Substitutions in a minibinder against a Burkholderiales biotin ligase

The starting design is a 90-residue minibinder that lies with one strand paired to its target, a biotin--[biotin carboxyl-carrier protein] ligase from Burkholderiales, and with a helix resting alongside. Every structure is modelled, and every effect on binding is a computed judgement of that interface, not a measurement.

Target sequence: MNTSSAFTLPSPRDMMAELRTRLPHFPQIRWVDSTESTNADLLALARQESGPRVRPWLLGAHLQSRGRGRAGRTWENSIGANLMFSCAFDIFLPTRQLPTLSPLSGLATTEALRQFVEPALRNRLAMKWPNDVLWDQAKLSGILVEATRASAAPSSSDHHVVIIGVGLNLREAATLSQNTQRAIADWSNIAEHSQQASLARCSDIVAKVAQSLYLSLNHVTAQGFADLPNRYAQVDALIGQQVHIIDNGQVLHTGIVTGINTSGQLLLRHPDGSERAVTVGEVSVRAQR

Starting binder sequence: MKKYKLTIELDYGGGNIISFFSSSFLERDELIEEANEIFKEIAEEYGEDYLAEVVIASPDDEDDYEYFRYRISKDEDGDDNYKVTPLEDD

The predicted pose of the binder on its target:
């Protein structure tokens, strides 16, 4: 009998059917063989609303020819090797709070993925601020948050459409590592250690992540961000580590990560004992401890 | 009357970027007003420096665009104000 692993991508039609049963609060779910960018497609759809449409929406693809990453980078992918989807949510928060949704989305994704591994393995799935999910310190998943105003009355509206893209490596991490110049992990690496992970279907993974994003966004809309630092600390891959903050190839600061604040900014303890948020530059883990 | 789209990429520290897109295609000056409203909101919330990259681009002509870089920072001379400072480009 020929069997495939549970985390093999089914047809787009089967994926849509499975997701619709698992995500009853998502009135629009689509999955396609190929598109340029699932985030771009949902953004365009949000702009082209010709009548009332209820969110959240989900759009996935087996291949993205122009997949987007942060800072103008591309998401490298190949057919069958990646699980890629975007969700669009109606969010009622002031514009000034939207940047915090990036680390929140990574946190929610990490928490969802941890549900697919045994408790003893969960600490190996961690969040690298600001938007990377790691397995054993190698990048497993990337998160991209984009936003647009939902209303034609821009000055008074807190109503945004927030689009959250999730890319997760399923297999062939070595190929991706060559293209990205960083250590890359995939779900098959996890499945080597975890029977629960080996039995997870792609639709189960997508549904758990999408639901976790939905619930997390509803939570912060209703309750604010006061519990964000404590919740993030449970998944924080950087806490306690010495890091460099690098801008234009130059180290601006060195410090010990102590977590994030309620605005989602990374906090460093400096040698003088003061704690400051990172405001510019990129975070690099110090190679020498 | 030419219509454009606005993209703002805010970096609020350590490469944590969120992108804002205008909800519709608007005239250039309307998009500049929208960008300034976003910067004002960011400045009112935070007392620390942020970087922004702004693109105003034609949907029909990839060569018809403007690119700006800004620093959103606390204004030492102002009471409750923060300022938006253009960054030097080459």
């Amino acid at each position: 009998m020929n069997t495939s692993s549970a985390f093999t991508l089914p047809s787009p039609r089967d994926m849509m059917a499975e997701l619709r049963t698992r995500l009853p609060h998502f009135p629009q779910i689509r999955w396609v063989d190929s598109t340029e960018s699932t985030n771009a497609d949902l953004l365009a759809l949000a702009r082209q609303e010709s009548g009332p449409r209820v969110r959240p929406w989900l759009l996935g693809a087996h291949l993205q020819s122009r997949g987007r990453g942060r800072a103008g980078r591309t998401w490298e992918n190949s057919i069958g090797a990646n699980l890629m989807f975007s969700c669009a949510f109606d969010i009622f928060l002031p514009t000034r709070q939207l940047p915090t949704l990036s680390p929140l989305s990574g946190l929610a994704t990490t928490e969802a993925l941890r549900q697919f591994v045994e408790p003893a393995l969960r600490n190996r799935l961690a969040m690298k601020w600001p938007n990377d999910v790691l397995w054993d310190q190698a990048k497993l998943s990337g998160i991209l948050v984009e936003a647009t105003r939902a209303s034609a009355a821009p000055s008074s509206s807190d109503h945004h459409v927030v689009i959250i893209g999730v890319g997760l490596n399923l297999r062939e991490a070595a190929t991706l590592s060559q293209n990205t110049q960083r250590a890359i992990a995939d779900w098959s690496n996890i499945a080597e250690h975890s029977q629960q992970a080996s039995l997870a279907r792609c639709s189960d993974i997508v549904a758990k992540v999408a639901q976790s994003l939905y619930l997390s966004l509803n939570h912060v809309t209703a309750q604010g961000f006061a519990d964000l630092p404590n919740r993030y600390a449970q998944v924080d891959a950087l806490i306690g580590q010495q890091v460099h903050i690098i801008d234009n190839g130059q180290v601006l600061h060195t410090g010990i990560v102590t977590g994030i604040n309620t605005s989602g900014q990374l906090l460093l303890r400096h040698p003088d004992g003061s704690e400051r948020a990172v405001t510019v530059g990129e975070v690099s883990v110090r190679a020498q401890r | 009357m030419k219509k454009y789209k606005l993209t703002i990429e805010l970096d609020y520290g350590g490469g944590n970027i969120i992108s804002f897109f205008s909800s519709s295609f608007l005239e250039r000056d309307e998009l500049i007003e929208e960008a300034n409203e976003i910067f004002k909101e960011i400045a009112e919330e935070y007392g620390e420096d942020y970087l922004a990259e702004v693109v105003i681009a034609s949907p029909d002509d990839e060569d018809d665009y403007e690119y700006f870089r800004y620093r959103i920072s606390k204004d030492e001379d102002g009471d409750d104000n923060y300022k938006v400072t253009p960054l030097e480009d080459d």

On the binder's second strand, S19 and F21 form backbone hydrogen bonds with target A147, while I18 and F20 cover a largely nonpolar patch made by target T95, L98, P99, V145 and A147. The binder's first helix lies against target T95, R96, P99 and S263 and forms salt bridges with target R96 and R149. A binder loop running from Y12 to N16 reaches target P99, W129, P130 and G281. All substitutions are in the binder, and the starting design serves as the first running best.

1. With Y12W+F20Q+E34T, predicted binding goes down sharply. In the starting design, binder Y12 hydrogen-bonds to the backbone of target P99, F20 rests on target T95, L98 and A147, and E34 pairs with target R149. The mutant cannot be placed reliably, so its contacts are unknown. Losing a hydroxyl, a nonpolar ring and a negative charge could each contribute.

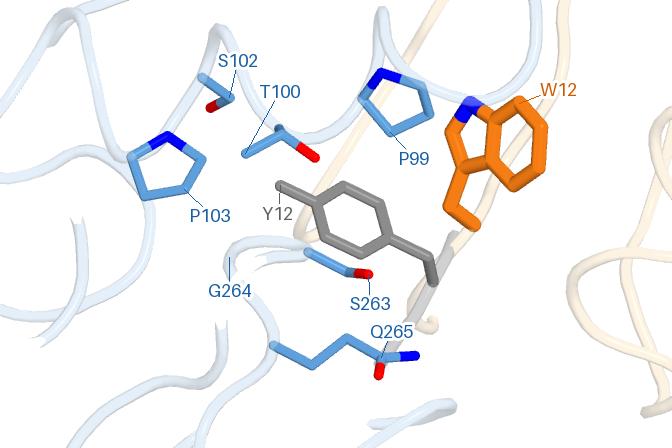
Y12W near target P99, S263 and Q265, with the old side chain in gray, the new one in orange and target residues in blue. These views use one predicted model apiece and draw its polar contacts as dashes; the discussion ignores those that don't recur across predictions.

2. The affinity of the S19L+S23Y+I42L mutant is estimated to be far lower than that of the running best, and no dependable pose emerges. Binder S19 and S23 originally bond through the backbone to target A147 and T148, and I42 sits against target R96 and P99. Bulkier side chains in place of the serines may crowd the strand pairing, although the change in branching at position 42 could also matter.

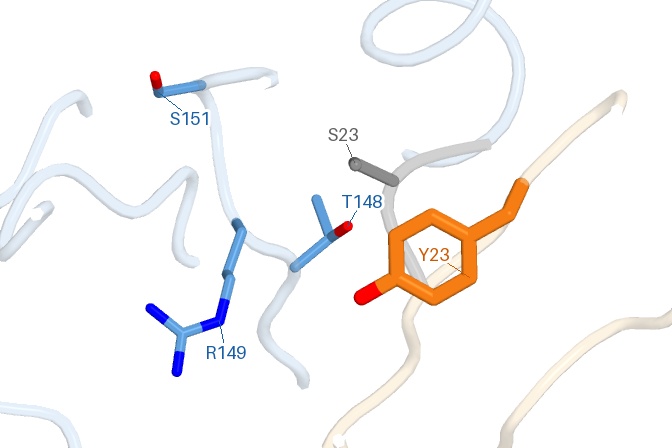
S23Y, laid onto the earlier design's pose, with target T148, R149 and S151.

3. F20E+E41V+L51E is of interest because it is predicted to impair binding severely. The mutant's position on the target is unresolved. F20E would bring a charge to the nonpolar patch around target L98, a costly place to strip water from a carboxylate. Valine cannot reproduce the side-chain hydrogen bonding of binder E41 to target T95 or its salt bridge with target R149. Binder L51 has no consistent target contact to lose.

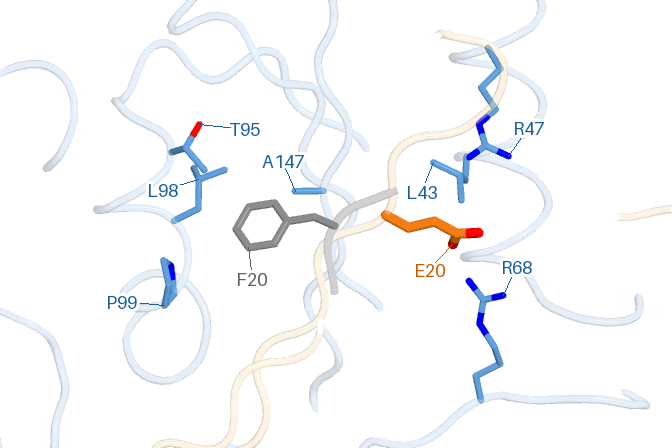
F20E, laid onto the earlier design's pose, with target T95, L98, P99 and A147.

4. Modelled binding deteriorates after F20M+E37R+E45Q. Binder M20 only grazes target T95, L98 and A147, which the phenylalanine covers. Binder R37 brings a positive charge close to target R149, where the glutamate has little contact with the target. Binder Q45 still leans on target R96 but trades the salt bridge for a hydrogen bond to target S263. Looser packing and poorer charge matching are both plausible causes.

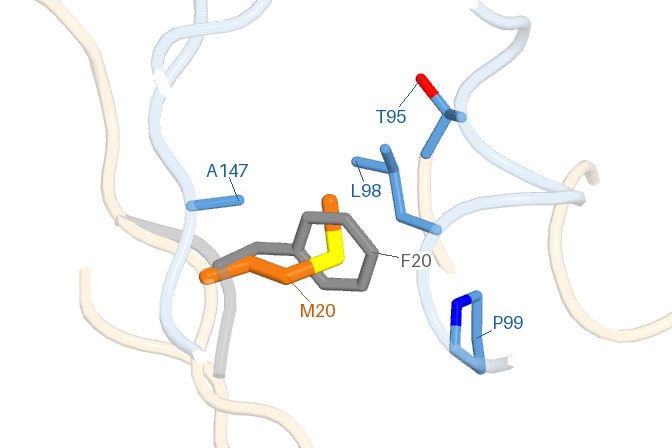
F20M with target T95, L98, P99 and A147.

5. F20W+E41Y+E45F is expected to lower affinity greatly, and the mutant has no trustworthy placement. It removes the two binder glutamates that pair with target R149 and R96, and enlarges the ring beside target L98. Added aromatic surface apparently does not make up for what is lost, though the three effects cannot be separated.

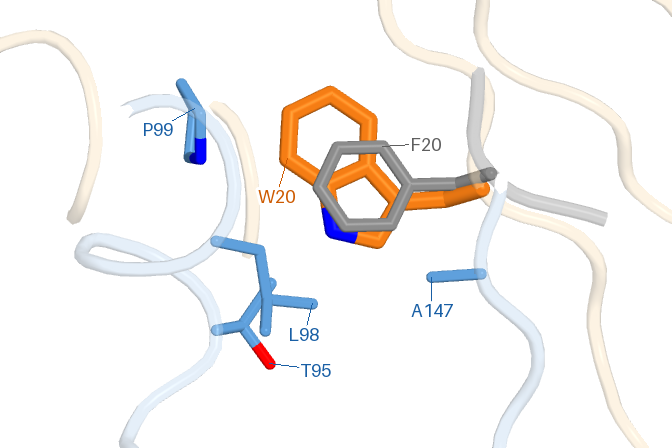
F20W with target T95, L98, P99 and A147.

6. With D49E, predicted binding stays about where it is. The aspartate, in a binder loop, only brushes target T279, while the longer glutamate rests against target V280. That extra contact brings no evident benefit, and the starting design remains the running best.

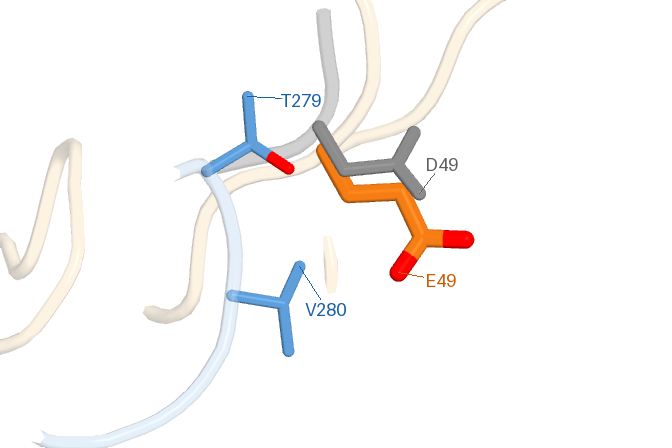
D49E with target T279 and V280.

7. The affinity of the S19A+S23V+E48P mutant is estimated to be lower than that of the running best. Its pose is too uncertain to show whether the backbone bonds of binder positions 19 and 23 to target A147 and T148 survive. Binder E48 has only marginal contact with target T279, but proline could restrict its loop. The serines are again replaced, this time by small side chains, so bulk alone is unlikely to explain both results.

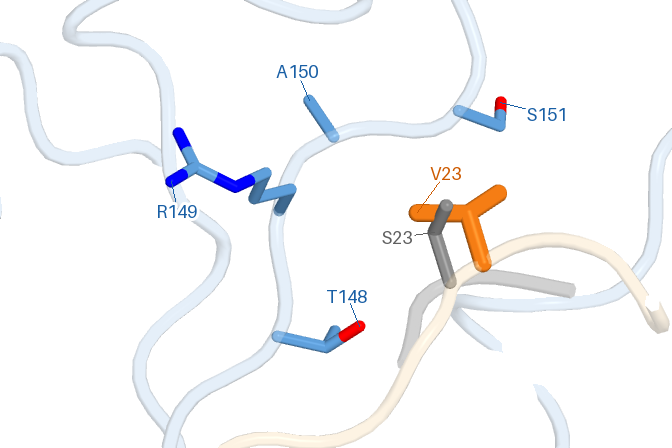
S23V with target T148, R149, A150 and S151.

8. I18F+S22E+D49E merits attention because it is predicted to weaken binding. Binder F18 meets the same target residues as the isoleucine: L98, P99 and V145. Binder E22 gains salt bridges with target R47 and R68, but loses the backbone bond to target T148 and approaches the like-charged target E146. Binder E49 scarcely reaches the target, and binder N16 and I17 give up some contacts. Since D49E alone changes little, the other two substitutions are the likelier causes.

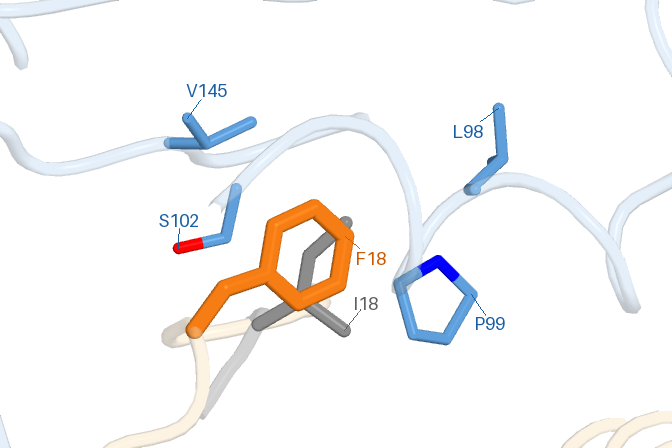
I18F with target L98, P99, S102 and V145.

9. Computed binding worsens after I17L+E41M+E45T, and the mutant's placement is uncertain. Binder I17 originally lies against target A71, and leucine would alter the shape of that contact. Neither methionine nor threonine can keep the salt bridges of binder E41 and E45 with target R149 and R96, which may contribute.

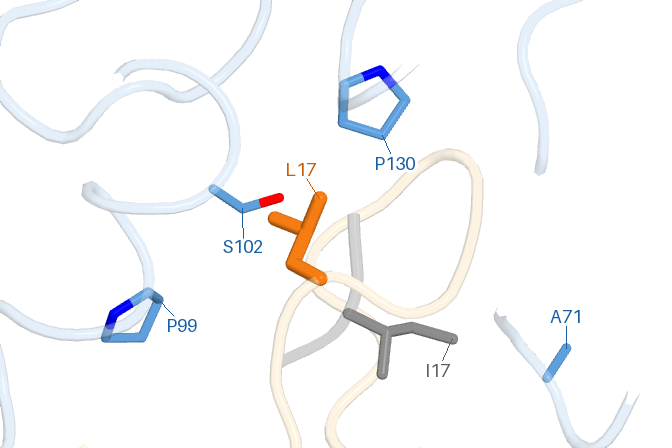
I17L with target A71, P99, S102 and P130.

10. K5D+F21N+I42E is expected to reduce affinity substantially, and it leaves no credible pose. Binder K5 makes only slight contact with target R47. The more suspect changes are the loss of the binder F21 ring from target L43 and E146, and the replacement of nonpolar binder I42 with a charge beside target P99, despite the nearby target R96.

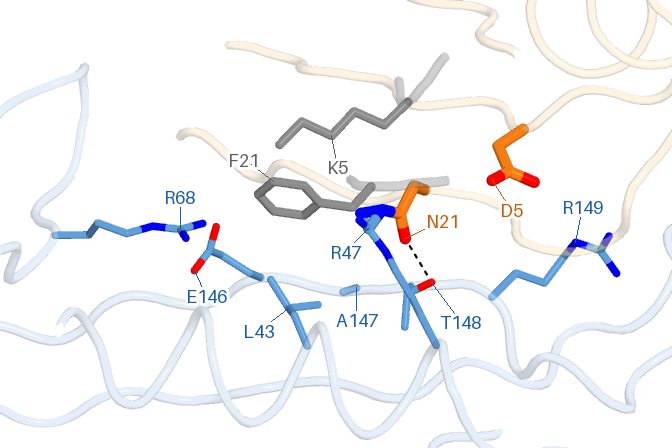
F21N and K5D with target L43, R47, E146 and A147.

11. With E48R, predicted binding goes up sharply. The glutamate hardly reaches target T279, whereas the arginine hydrogen-bonds to target T100 and to the backbones of target R96 and S263. Its length and multiple donor groups probably let it bridge these two stretches of the target. Contacts shift elsewhere too: binder I17 gains target P99, while binder Y12 and N16 lose hydrogen bonds to target P99 and S102. E48R is carried forward as the running best.

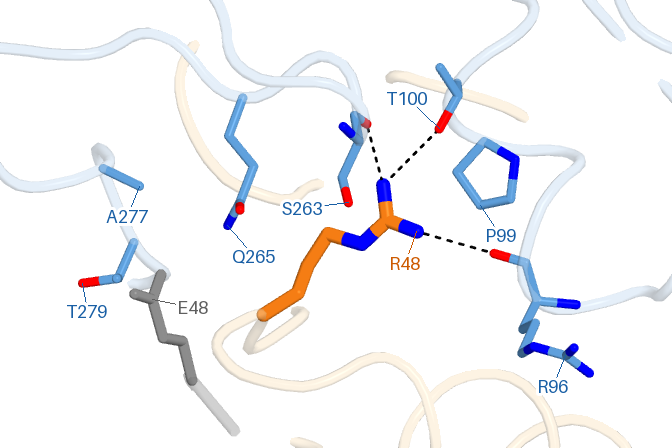
E48R with target R96, T100, S263 and T279.

12. The affinity of the E45Y mutant is estimated to be lower than that of the running best. In that design, binder E45 hydrogen-bonds to target S263. The tyrosine lies against target R96, Q97 and S263 without making that bond, and binder S22 loses its backbone bond to target T148. These losses may outweigh the added packing while the neighbouring binder R48 is present. E45Y is not kept here.

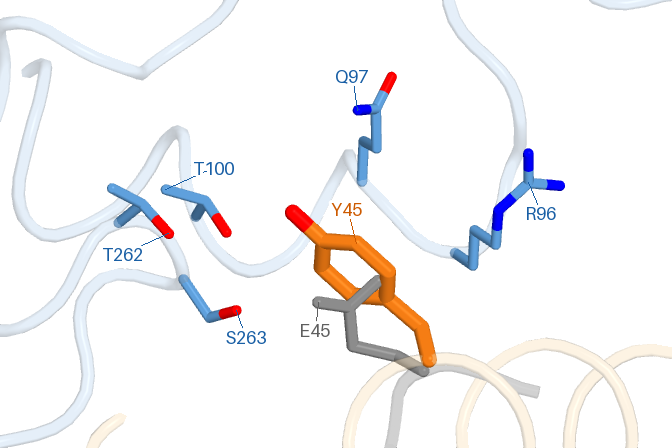
E45Y with target R96, Q97 and S263.

13. F21H+E45Y+R48A is notable because it is predicted to improve binding. Binder H21 keeps the phenylalanine's backbone bonds and its packing against target L43 and E146, loses contact with target R47, and adds a hydrogen bond to target E146. Binder Y45 now both covers target R96, Q97 and S263 and hydrogen-bonds to S263. Binder A48 gives up the arginine's hydrogen bonds and rests on target T279, while binder Y12 gains a backbone bond with target G281. The small alanine may leave the tyrosine room to settle, but no substitution can be credited alone. All three are carried forward into the new running best.

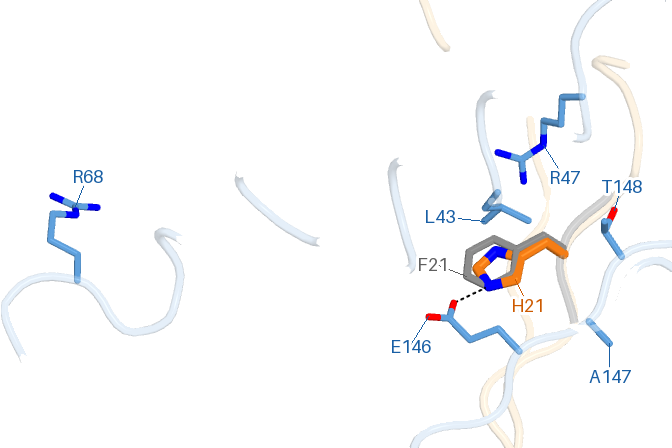
F21H with target L43, R47, E146 and A147.

14. Predicted binding declines after I18F+S23D+Y46A. Binder F18 adds target A147 to the isoleucine's contacts with target L98, P99 and V145. Binder D23 stays against target R149 but loses the backbone bond to target T148. Binder A46 is too short to replace a tyrosine that covers target P99, S263 and Q265 and hydrogen-bonds to the S263 backbone. Binder F20 also leaves target P99, and binder E41 loses its salt bridge with target R96.

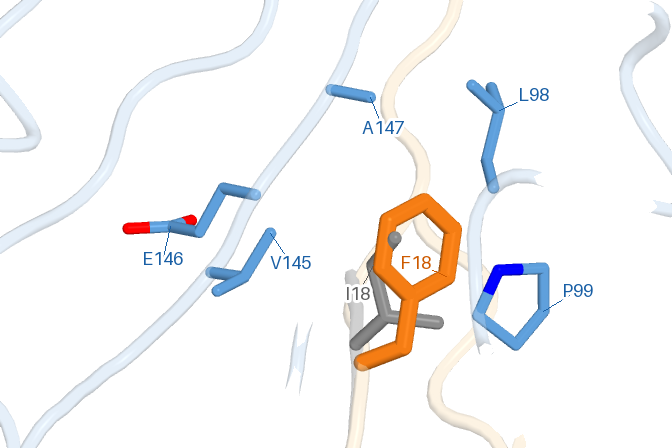
I18F with target L98, P99, V145 and A147.

15. I18F alone is expected to lower affinity greatly. The ring again keeps the isoleucine's contacts and reaches target A147. Binder F20 shifts from target P99 toward A147 and T148, binder E41 loses its salt bridge with target R96, and binder Y12 loses its backbone bond with target G281. The larger side chain therefore seems to push its neighbours out of position. The contacts do not explain why the predicted loss is milder when S23D and Y46A accompany it.

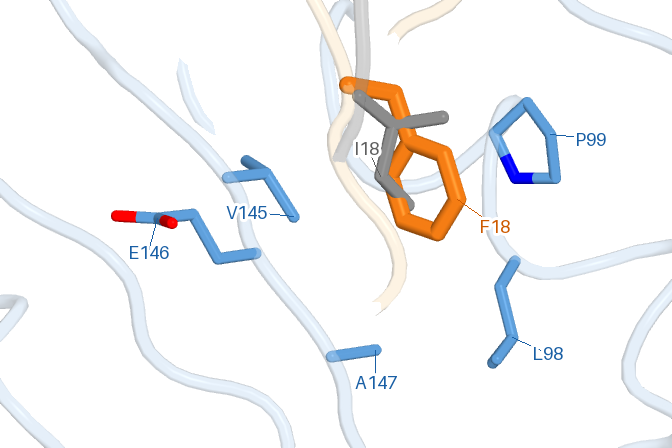
I18F with target L98, P99, V145, E146 and A147.

16. With Y12E+F20H+I38V, predicted binding falls steeply, and the mutant cannot be positioned with confidence. In the running best, binder Y12 lies against target W129 and T279, and F20 covers target T95, L98 and P99. Both replacements are more polar and probably suit these surfaces less well. Binder I38 has little target contact, so its role is unclear.

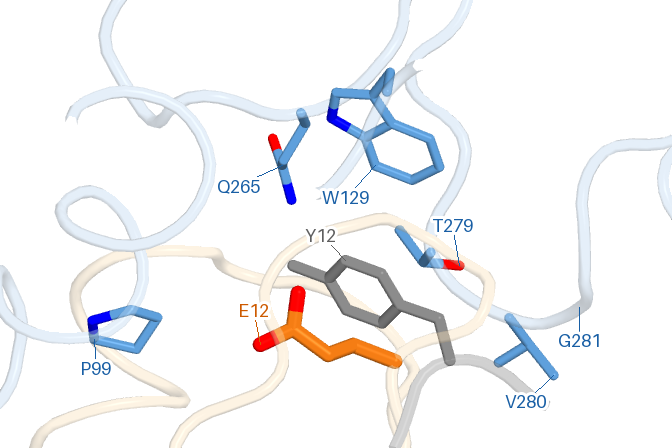
Y12E with target W129, T279, V280 and G281.

The best design overall is mutant 13, which differs from the start by F21H+E45Y+E48A. Its modelled interface is confident, and its predicted binding is far better than that of the starting design.

Final binder sequence: MKKYKLTIELDYGGGNIISFHSSSFLERDELIEEANEIFKEIAEYYGADYLAEVVIASPDDEDDYEYFRYRISKDEDGDDNYKVTPLEDD

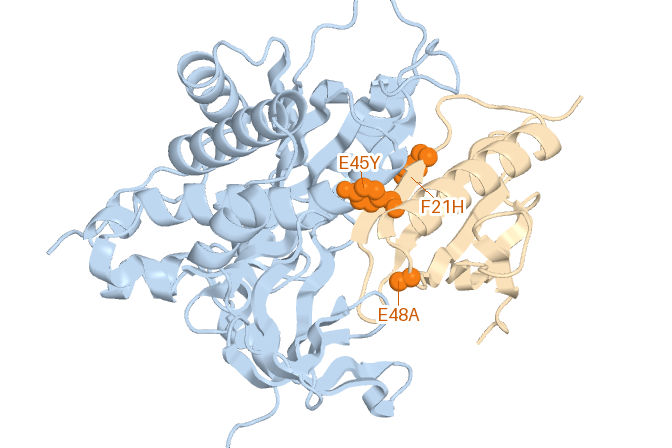
The final complex, with the target in pale blue, the binder in pale orange and the side chains that differ from the start as orange spheres.

For this target, the predictions favor a binder whose residues 19 to 23 hydrogen-bond through the backbone along target V145 to T148. The best design keeps serines at binder positions 19, 22 and 23, with a histidine at 21 that both packs and hydrogen-bonds to target E146. The patch around target L98 and P99 favors nonpolar side chains of the right size: isoleucine at binder positions 17, 18 and 42, and phenylalanine at 20. The clearest substitution to avoid is I18F. Every mutant that replaces binder F20 is also predicted to bind less well, though each carries other changes.

Around the strand, the predictions favor a binder glutamate at 41 facing target R96, and tyrosines at 12, against target W129, and 46, against target S263 and Q265. Binder positions 45 and 48 are best chosen together: glutamate with arginine is favorable, as is tyrosine with alanine in the presence of H21, while tyrosine with arginine is less so. Charges on the nonpolar patch and a positive side chain beside target R149 appear worth avoiding, although that evidence comes only from combined substitutions.